An aspartate on a helix of the target, a ZW10 C-terminal helical domain-containing protein from Exobasidiomycetes, draws side chains from all three binding loops (CDRs) of a 118-residue nanobody. Every structure and binding change described here is computed, not measured.

Target sequence: MSALGALVEHVLSRVLSEVEDLEDISEKESERIAEAVKLLAPLEDLFVDPRSGQTAVALFVPSWFKCSYLCEILTGSLADIDFLYSEAAALVDYSPRELAKLVRALFADTPKRQKLLEKFVIAPPT

Starting nanobody: QVQLVESGGGLVQAGGSLRLSCVVSGSLLFAFRRGWYRQAPGKQRELVAAIYILGVTKYVDSVKGRFTISKDNAKKTVYLQMNSLKPEDTADYFCNLRRGYSSKLNVWGQGTQVTVSS

The predicted pose of the binder on its target:
């Protein structure tokens, strides 16, 4: 499974890199990228330990959860992203700088956007 | 087309339990967030619980610790386990799914009535 894991990782790391280079992401682009990522979701089953039912996907595909959360960011509202960042603490694979760049690329400059961006600045390293 | 069918509502005594089910007709490929909303007579529809792609859950404060949202993607089903029911939980419960493919951002079921008697 290491060769399959390396192939999947190559594809996912490419997706992350290409998205991180986009300065403006339309609603159609965000939906199509998320669709492409979600088509790969069943591959997780190849890395599930059949005895325990626990996934080892992150061992073989380090970018798996970061890319899966990219799908959440691309399809989420500002409120969804705020909840996932602030309350659920689910976006740990992203730096505040990466999140700010994605939010600026996805959403128009509104007071709601600015309020979320301020949370990324206030979250000091600990 | 994606359609949602709710089931499991009914009449129950306070303190009782119900399990709601929502079956998706069509592909889950474009279903990124699923949830349950409720609407009591004369009130606004409110979010009760949501479940995100990777299983993160969100609940309204009034149901935390009593309600549990879960999913079974093989059965294309999302569930709401409702325990310790109170008369104020009486409402029509609606399944919701957020689509990423269509210009329609939300798909709604027709609803299932939950009545909690005191």
């Amino acid at each position: 499974m290491s060769a399959l894991g390396a192939l999947v990782e190559h594809v996912l790391s490419r997706v992350l890199s290409e998205v991180e280079d986009l300065e403006d992401i339309s609603e159609k682009e965000s939906e199509r990228i998320a669709e492409a990522v979600k088509l790969l979701a069943p591959l997780e089953d190849l890395f599930v330990d059949p005895r325990s039912g626990q996934t080892a996907v992150a061992l073989f595909v380090p970018s798996w959860f970061k890319c899966s959360y990219l799908c959440e960011i691309l399809t989420g509202s500002l409120a969804d992203i705020d909840f996932l960042y602030s309350e659920a603490a689910a976006l740990v694979d992203y730096s505040p700088r990466e999140l700010a760049k994605l939010v600026r690329a996805l959403f128009a400059d509104t007071p709601k956007r600015q309020k979320l961006l301020e949370k990324f600045v206030i979250a000091p390293p600990t | 087309q994606v359609q949602l069918v709710e089931s499991g509502g009914g009449l129950v005594q306070a303190g009782g339990s119900l399990r709601l089910s929502c079956v998706v007709s069509g592909s889950l490929l474009f279903a990124f967030r699923r949830g349950w909303y409720r609407q009591a007579p004369g009130k606004q529809r409110e979010l009760v619980a949501a479940i995100y792609i990777l299983g993160v859950t969100k609940y309204v404060d009034s149901v935390k610790g009593r309600f549990t949202i879960s999913k079974d993607n093989a059965k294309k089903t999302v569930y709401l386990q409702m325990n310790s029911l109170k008369p104020e939980d009486t409402a029509d419960y609606f399944c919701n799914l957020r689509r990423g493919y269509s210009s329609k951002l939300n798909v709604w079921g027709q609803g299932t009535q939950v009545t909690v008697s005191s």

Residues are numbered sequentially along each chain, not by an antibody scheme. The aspartate, target D80, forms salt bridges with binder R33 in CDR1 and R98 in CDR3, and a hydrogen bond with Y52 in CDR2. Elsewhere, CDR1 lies along the target helix bearing E35, K38 and L39, while CDR2 covers target S68, Y69 and E72 and the hydrophobic pair F83 and L84. Each candidate is built on the running best, initially this starting design, and its substitutions are carried forward only if it does better.

The first candidate carries L54H, and predicted binding drops sharply. In CDR2, L54 rests against target S68 and Y69 while its backbone hydrogen-bonds to E72. The variant cannot be placed reliably on the target, so its contacts are unknown. A polar imidazole may be a poor replacement for leucine's nonpolar surface.

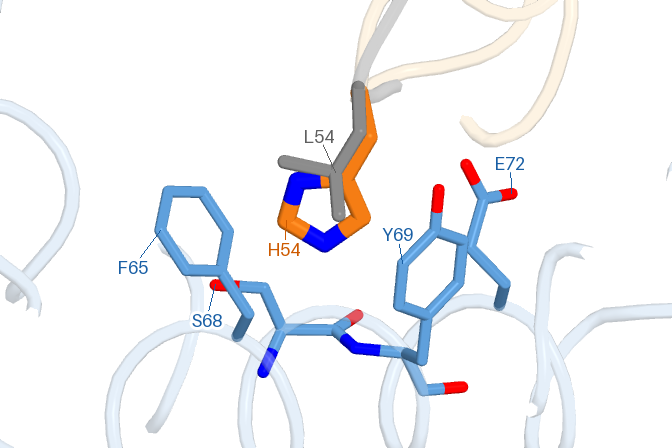
L54H is overlaid on the earlier pose near target S68, Y69 and E72, with the old side chain gray, the new one orange and target residues blue. Here and below, any dashes link polar atoms that lie close in one sampled model; the discussion ignores those that don't recur across predictions.

For I53Q, computed binding is steady. The isoleucine lies against target C71 and E72, whereas glutamine turns to touch and hydrogen-bond with target K38. The backbone bond to E72 survives, and binder Y101 gains a backbone bond to target T75. The exchange seems to be an even one, and I53 stays.

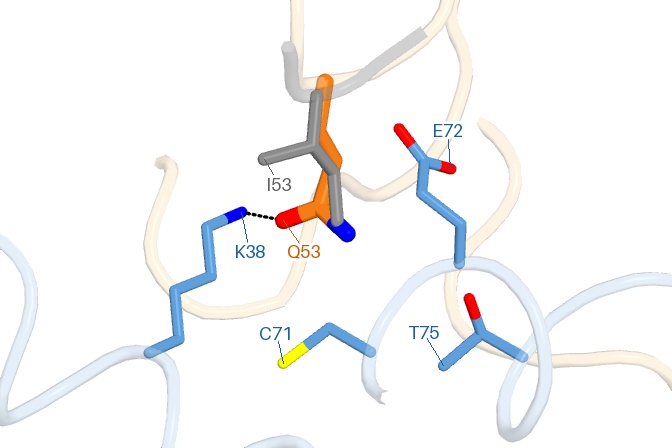
I53Q is shown among target K38, C71, E72 and T75.

After Y101R, the binder is expected to gain affinity over the running best. The CDR3 tyrosine only grazes target E31 and E35. Arginine settles against target E27, T75, G76, L106 and F107 and hydrogen-bonds to the backbone of I25 and L106. Its long reach and multiple donors suit backbone carbonyls, which probably outweighs the CDR1 contacts lost with target E35 and K38. This candidate becomes the running best.

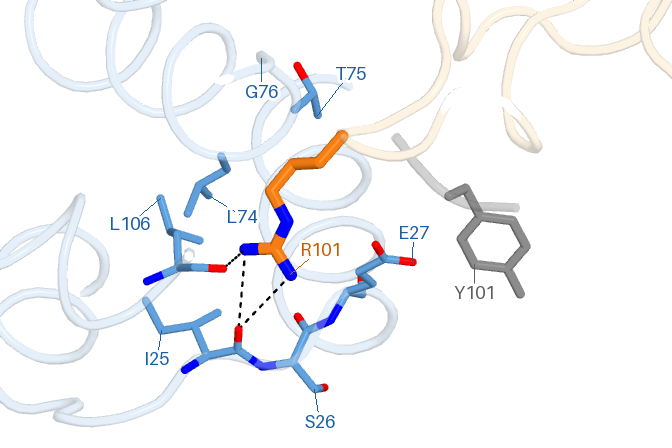
Y101R is shown near target I25, E27, T75 and L106, with the old binder overlaid on the new pose.

The binder bearing I53T is predicted to engage the target about as tightly as the running best does. Threonine keeps the backbone bond to target E72 and adds another hydrogen bond to it, perhaps offsetting the loss of isoleucine's packing against C71 and E72. The substitution is not kept.

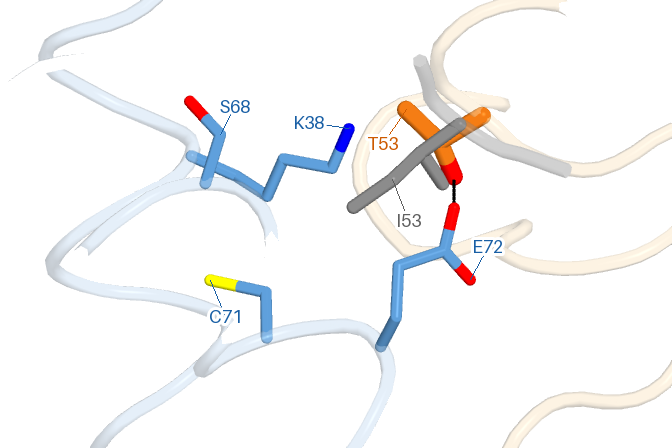
I53T is shown beside target K38, C71 and E72.

With L105M in place, the modelled binder appears to match the running best. This CDR3 leucine brushes target E31, and methionine makes similarly faint contact with E27 and E31. The position seems too peripheral for the exchange to matter, and L105 stays.

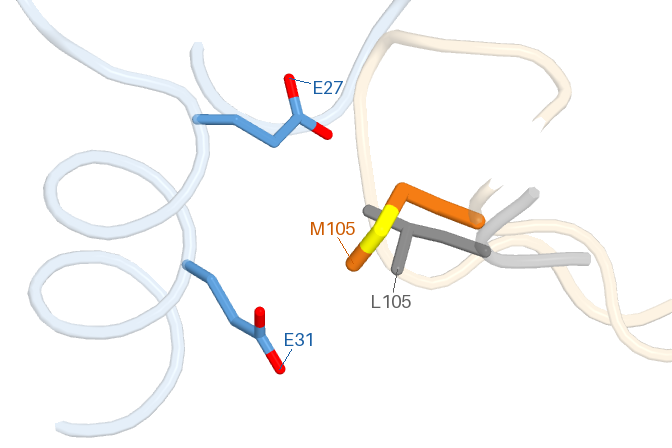
L105M is shown next to target E27 and E31.

The variant combining R33K, I53Q and K58R, modelled with the target, is seemingly a stronger binder. K33 preserves the salt bridge to target D80, and R58 adds another while still lying against target F83. Q53 again hydrogen-bonds to target K38, and CDR1 picks up contacts with target E35, K38 and L39. I53Q alone is neutral in an earlier background, which hints at a role for the basic residues, but neither is tested separately. All three are carried forward.

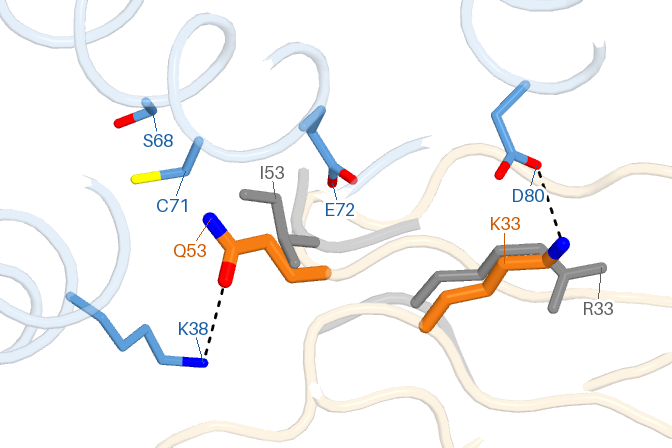
I53Q and R33K are shown with target K38, E72 and D80.

The next candidate pairs L29I with Q53D, and predicted binding rises. I29 keeps a backbone bond to target K38 but leaves L39. D53 forms a salt bridge with K38, although it sits near the like charge of target E72. Binder L54 loses its backbone bond to E72, while binder R98 gains a salt bridge to that glutamate and contacts with target T75. The benefit may lie in this wider rearrangement, and cannot be assigned to either substitution. Both join the running best.

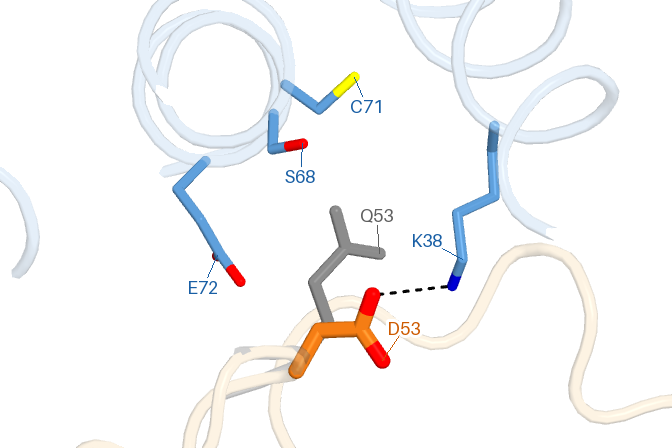
Q53D is shown among target K38, S68, C71 and E72.

For R98S, computed binding is lower. The arginine bridges target E72 and D80 and hydrogen-bonds to both the side chain and backbone of T75. Serine, short and uncharged, makes no lasting contact. New CDR2 contacts with target Y69 and E72 apparently fail to compensate, and R98 stays.

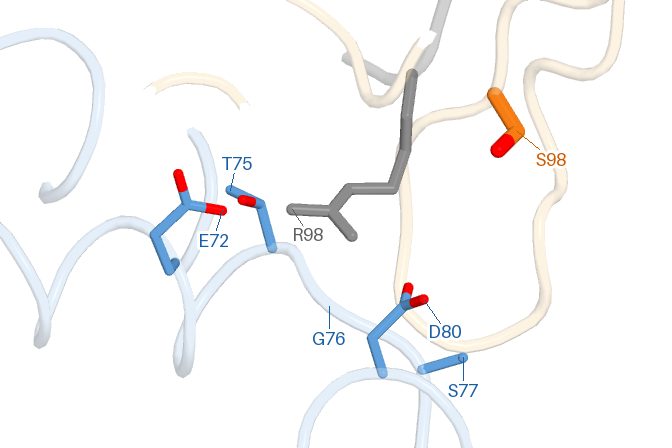
R98S is shown with target E72, T75 and D80.

After L28F and L54F, the binder is expected to lose affinity relative to the running best. Neither residue at binder position 28 holds a stable contact. F54 still meets target S68 and Y69 and also touches E72, so the contacts do not explain the loss. Both leucines remain.

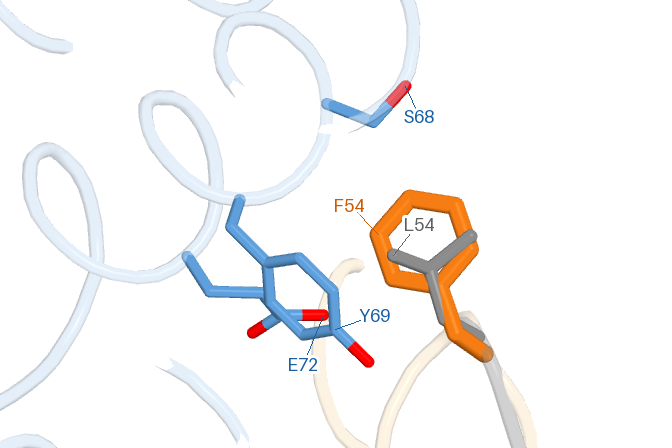
L54F is shown beside target S68, Y69 and E72.

The binder bearing F32P, G100T and R101I is predicted to engage the target far less tightly than the running best does. No dependable arrangement of the complex emerges. Proline removes a ring that covers target A34, K38, C71 and T75, and isoleucine cannot supply arginine's side-chain hydrogen bonds. Binder G100 scarcely meets the target, but replacing it may restrict the loop. Any of these could contribute, and none is kept.

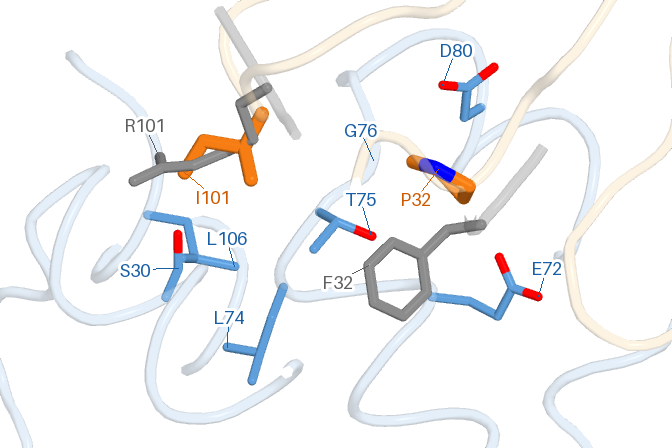
R101I and F32P are shown with target S30, L74, T75 and L106.

Another candidate combines Y52K and R58W, and predicted binding falls steeply. In the running best, Y52 hydrogen-bonds to target D80 and lies against E72, F83 and L84, while binder R58 also rests on F83. The variant's placement is uncertain. Losing the central aromatic ring is a plausible cause, but so is adding a bulky tryptophan. The pair is set aside.

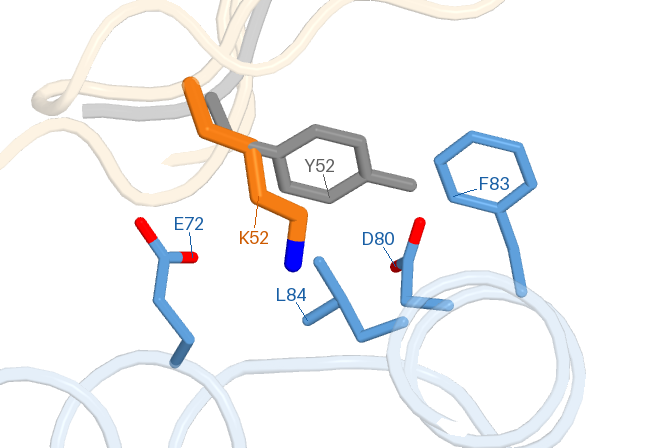
Y52K is overlaid on the earlier pose near target E72, D80, F83 and L84.

For R101N, computed binding is much lower. The arginine now hydrogen-bonds to target S30 and the backbone of I25, S26, T75 and L106, whereas asparagine retains only a contact with F107. Binder R98 also loses its salt bridge to target E72. Polarity alone seems insufficient here without arginine's length and charge, and R101 stays.

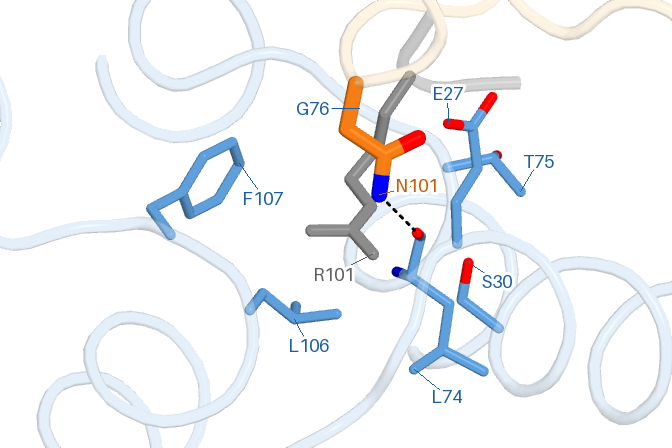
R101N is shown among target E27, S30, T75, L106 and F107.

After D53Y, the binder is expected to show about the same affinity as the running best. Tyrosine trades the salt bridge with target K38 for packing against K38 and C71, removes the like-charge pairing with E72 and keeps the backbone bond. Binder R98 loses its bridge to E72, and CDR1 contacts shift. The salt bridge at position 53 thus appears replaceable, although D53 is retained.

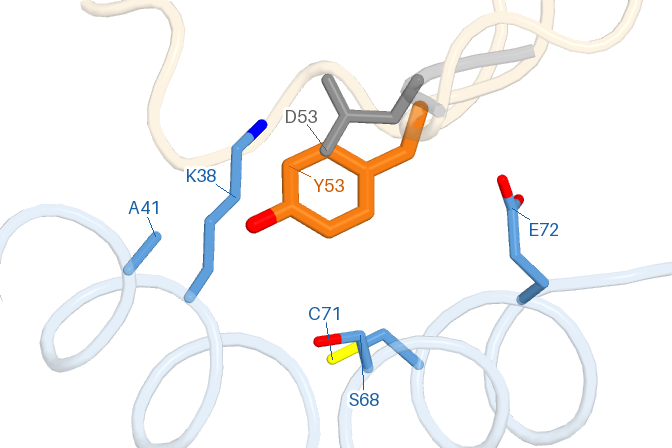
D53Y is shown beside target K38, C71 and E72.

The binder bearing F32W is predicted to engage the target more tightly than the running best does. Both CDR1 rings touch the same target residues, A34, K38, C71 and T75, and binder F30 loses contact with target L39. No new partner explains the gain, but the larger indole may fill the space between the helices more completely. W32 is carried forward.

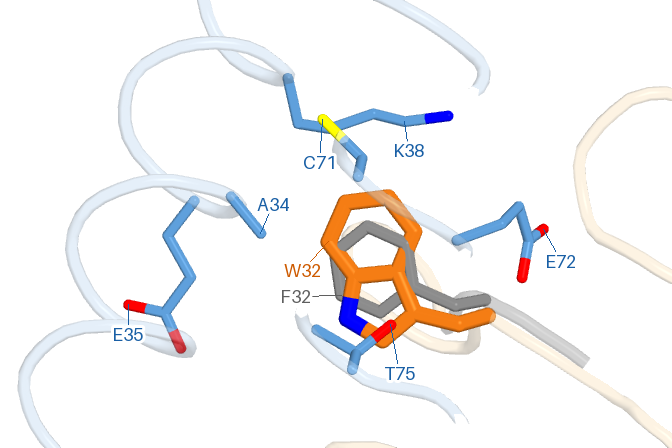
F32W is shown among target A34, K38, C71 and T75.

With K33E, R98H and R101H in place, the modelled binder appears to fall far short of the running best. E33 replaces a salt bridge with a negative charge near target E72 and D80, and H98 loses its hold on both acids. H101 touches target E27, L106 and F107 without arginine's hydrogen bonds. Repulsion and lost bonds probably compound, though their shares are unknown. The candidate is dropped.

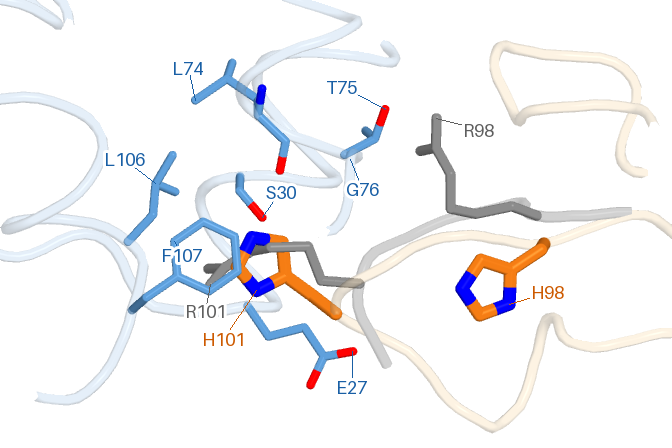
R101H and R98H are shown with target E27, T75, L106 and F107.

The variant combining Y52H, D53T and S102T, modelled with the target, is seemingly a much weaker binder. It finds no well-defined position on the target. Threonine at binder position 53 is tolerated in an earlier background, and S102 only skims target E27 and E31. Suspicion therefore falls on losing Y52's contacts with target D80, F83 and L84, although that change is not isolated. The running best stands.

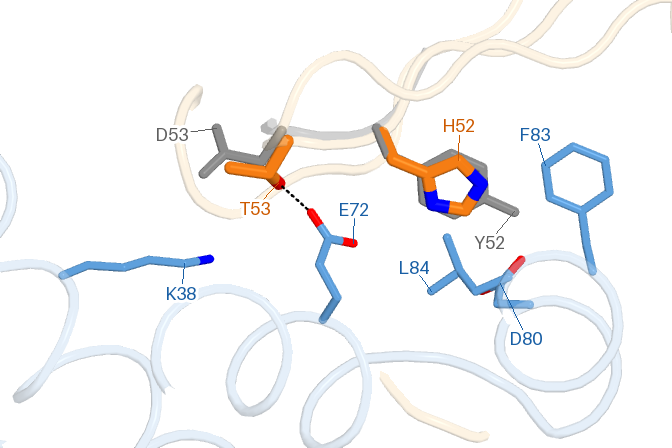
Y52H and D53T are shown with target K38, E72, D80 and F83.

The next candidate carries F30W, Y52F and V56S, and predicted binding drops. W30 extends its packing to target L39. F52 preserves tyrosine's packing but lacks the hydroxyl that bonds to target D80, and S56 gives up valine's close fit against target F83 and L84. Binder R98 also loses bonds to target E72 and T75. Polar and hydrophobic losses may both matter, and none of the substitutions is kept.

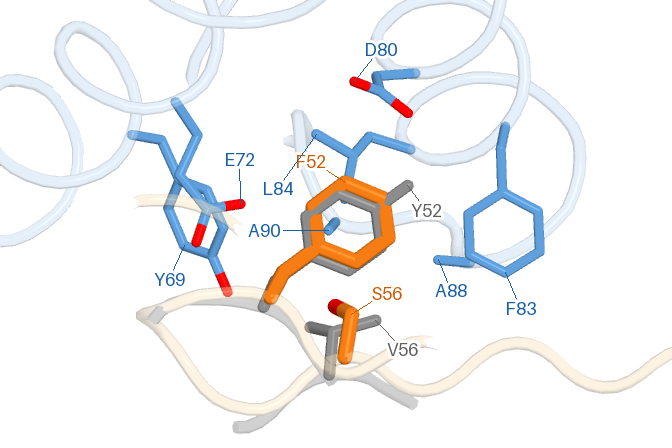
Y52F and V56S are shown near target D80, F83, L84 and A88.

For R98Y, computed binding is lower. Tyrosine merely brushes target S77 and D80, forfeiting the salt bridges to E72 and D80 and the hydrogen bonds to T75. Since small serine and large tyrosine both fall short, this position probably depends on charge and hydrogen-bond geometry more than bulk. R98 stays.

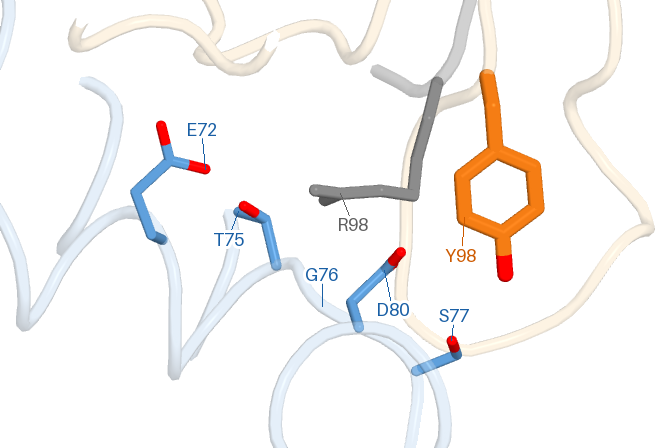
R98Y is shown with target E72, T75, S77 and D80.

The best design overall carries L29I, F32W, R33K, I53D, K58R and Y101R relative to the start. It is predicted to bind far better than the starting nanobody, with a confidently modelled interface.

Final nanobody: QVQLVESGGGLVQAGGSLRLSCVVSGSLIFAWKRGWYRQAPGKQRELVAAIYDLGVTRYVDSVKGRFTISKDNAKKTVYLQMNSLKPEDTADYFCNLRRGRSSKLNVWGQGTQVTVSS

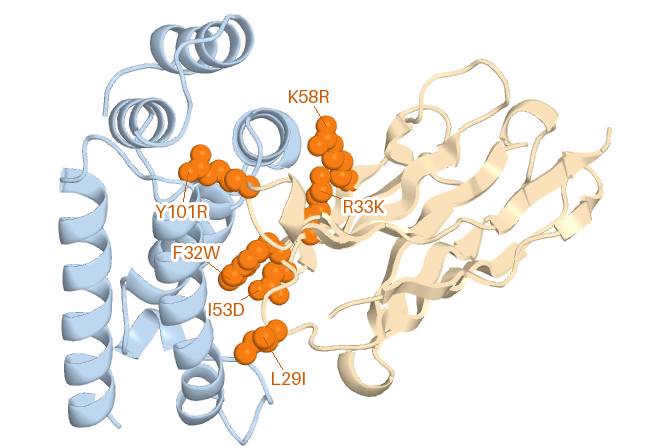
The final complex is shown with the target pale blue, the binder pale orange and the side chains that differ from the start as orange spheres.

Against this target, the predictions favor two arginines in CDR3. Binder R101 reaches the backbone of target I25, S26, L74 and L106, and binder R98 spans target E72 and D80, supported by a basic residue at binder position 33. They also favor a large aromatic at binder position 32, with tryptophan ahead of phenylalanine, and leucine at 54 against target S68 and Y69. Tyrosine at 52 and valine at 56 appear to suit the target surface around D80, F83 and L84, though that evidence comes only from combined substitutions.

Binder position 53 accepts varied side chains, with its backbone bond to target E72 persisting, and position 105 takes leucine or methionine alike. The predictions argue against replacing either CDR3 arginine or putting histidine at 54 and, less directly, against removing the aromatic packing at 32 or 52 or placing an acid at 33, facing the target's D80.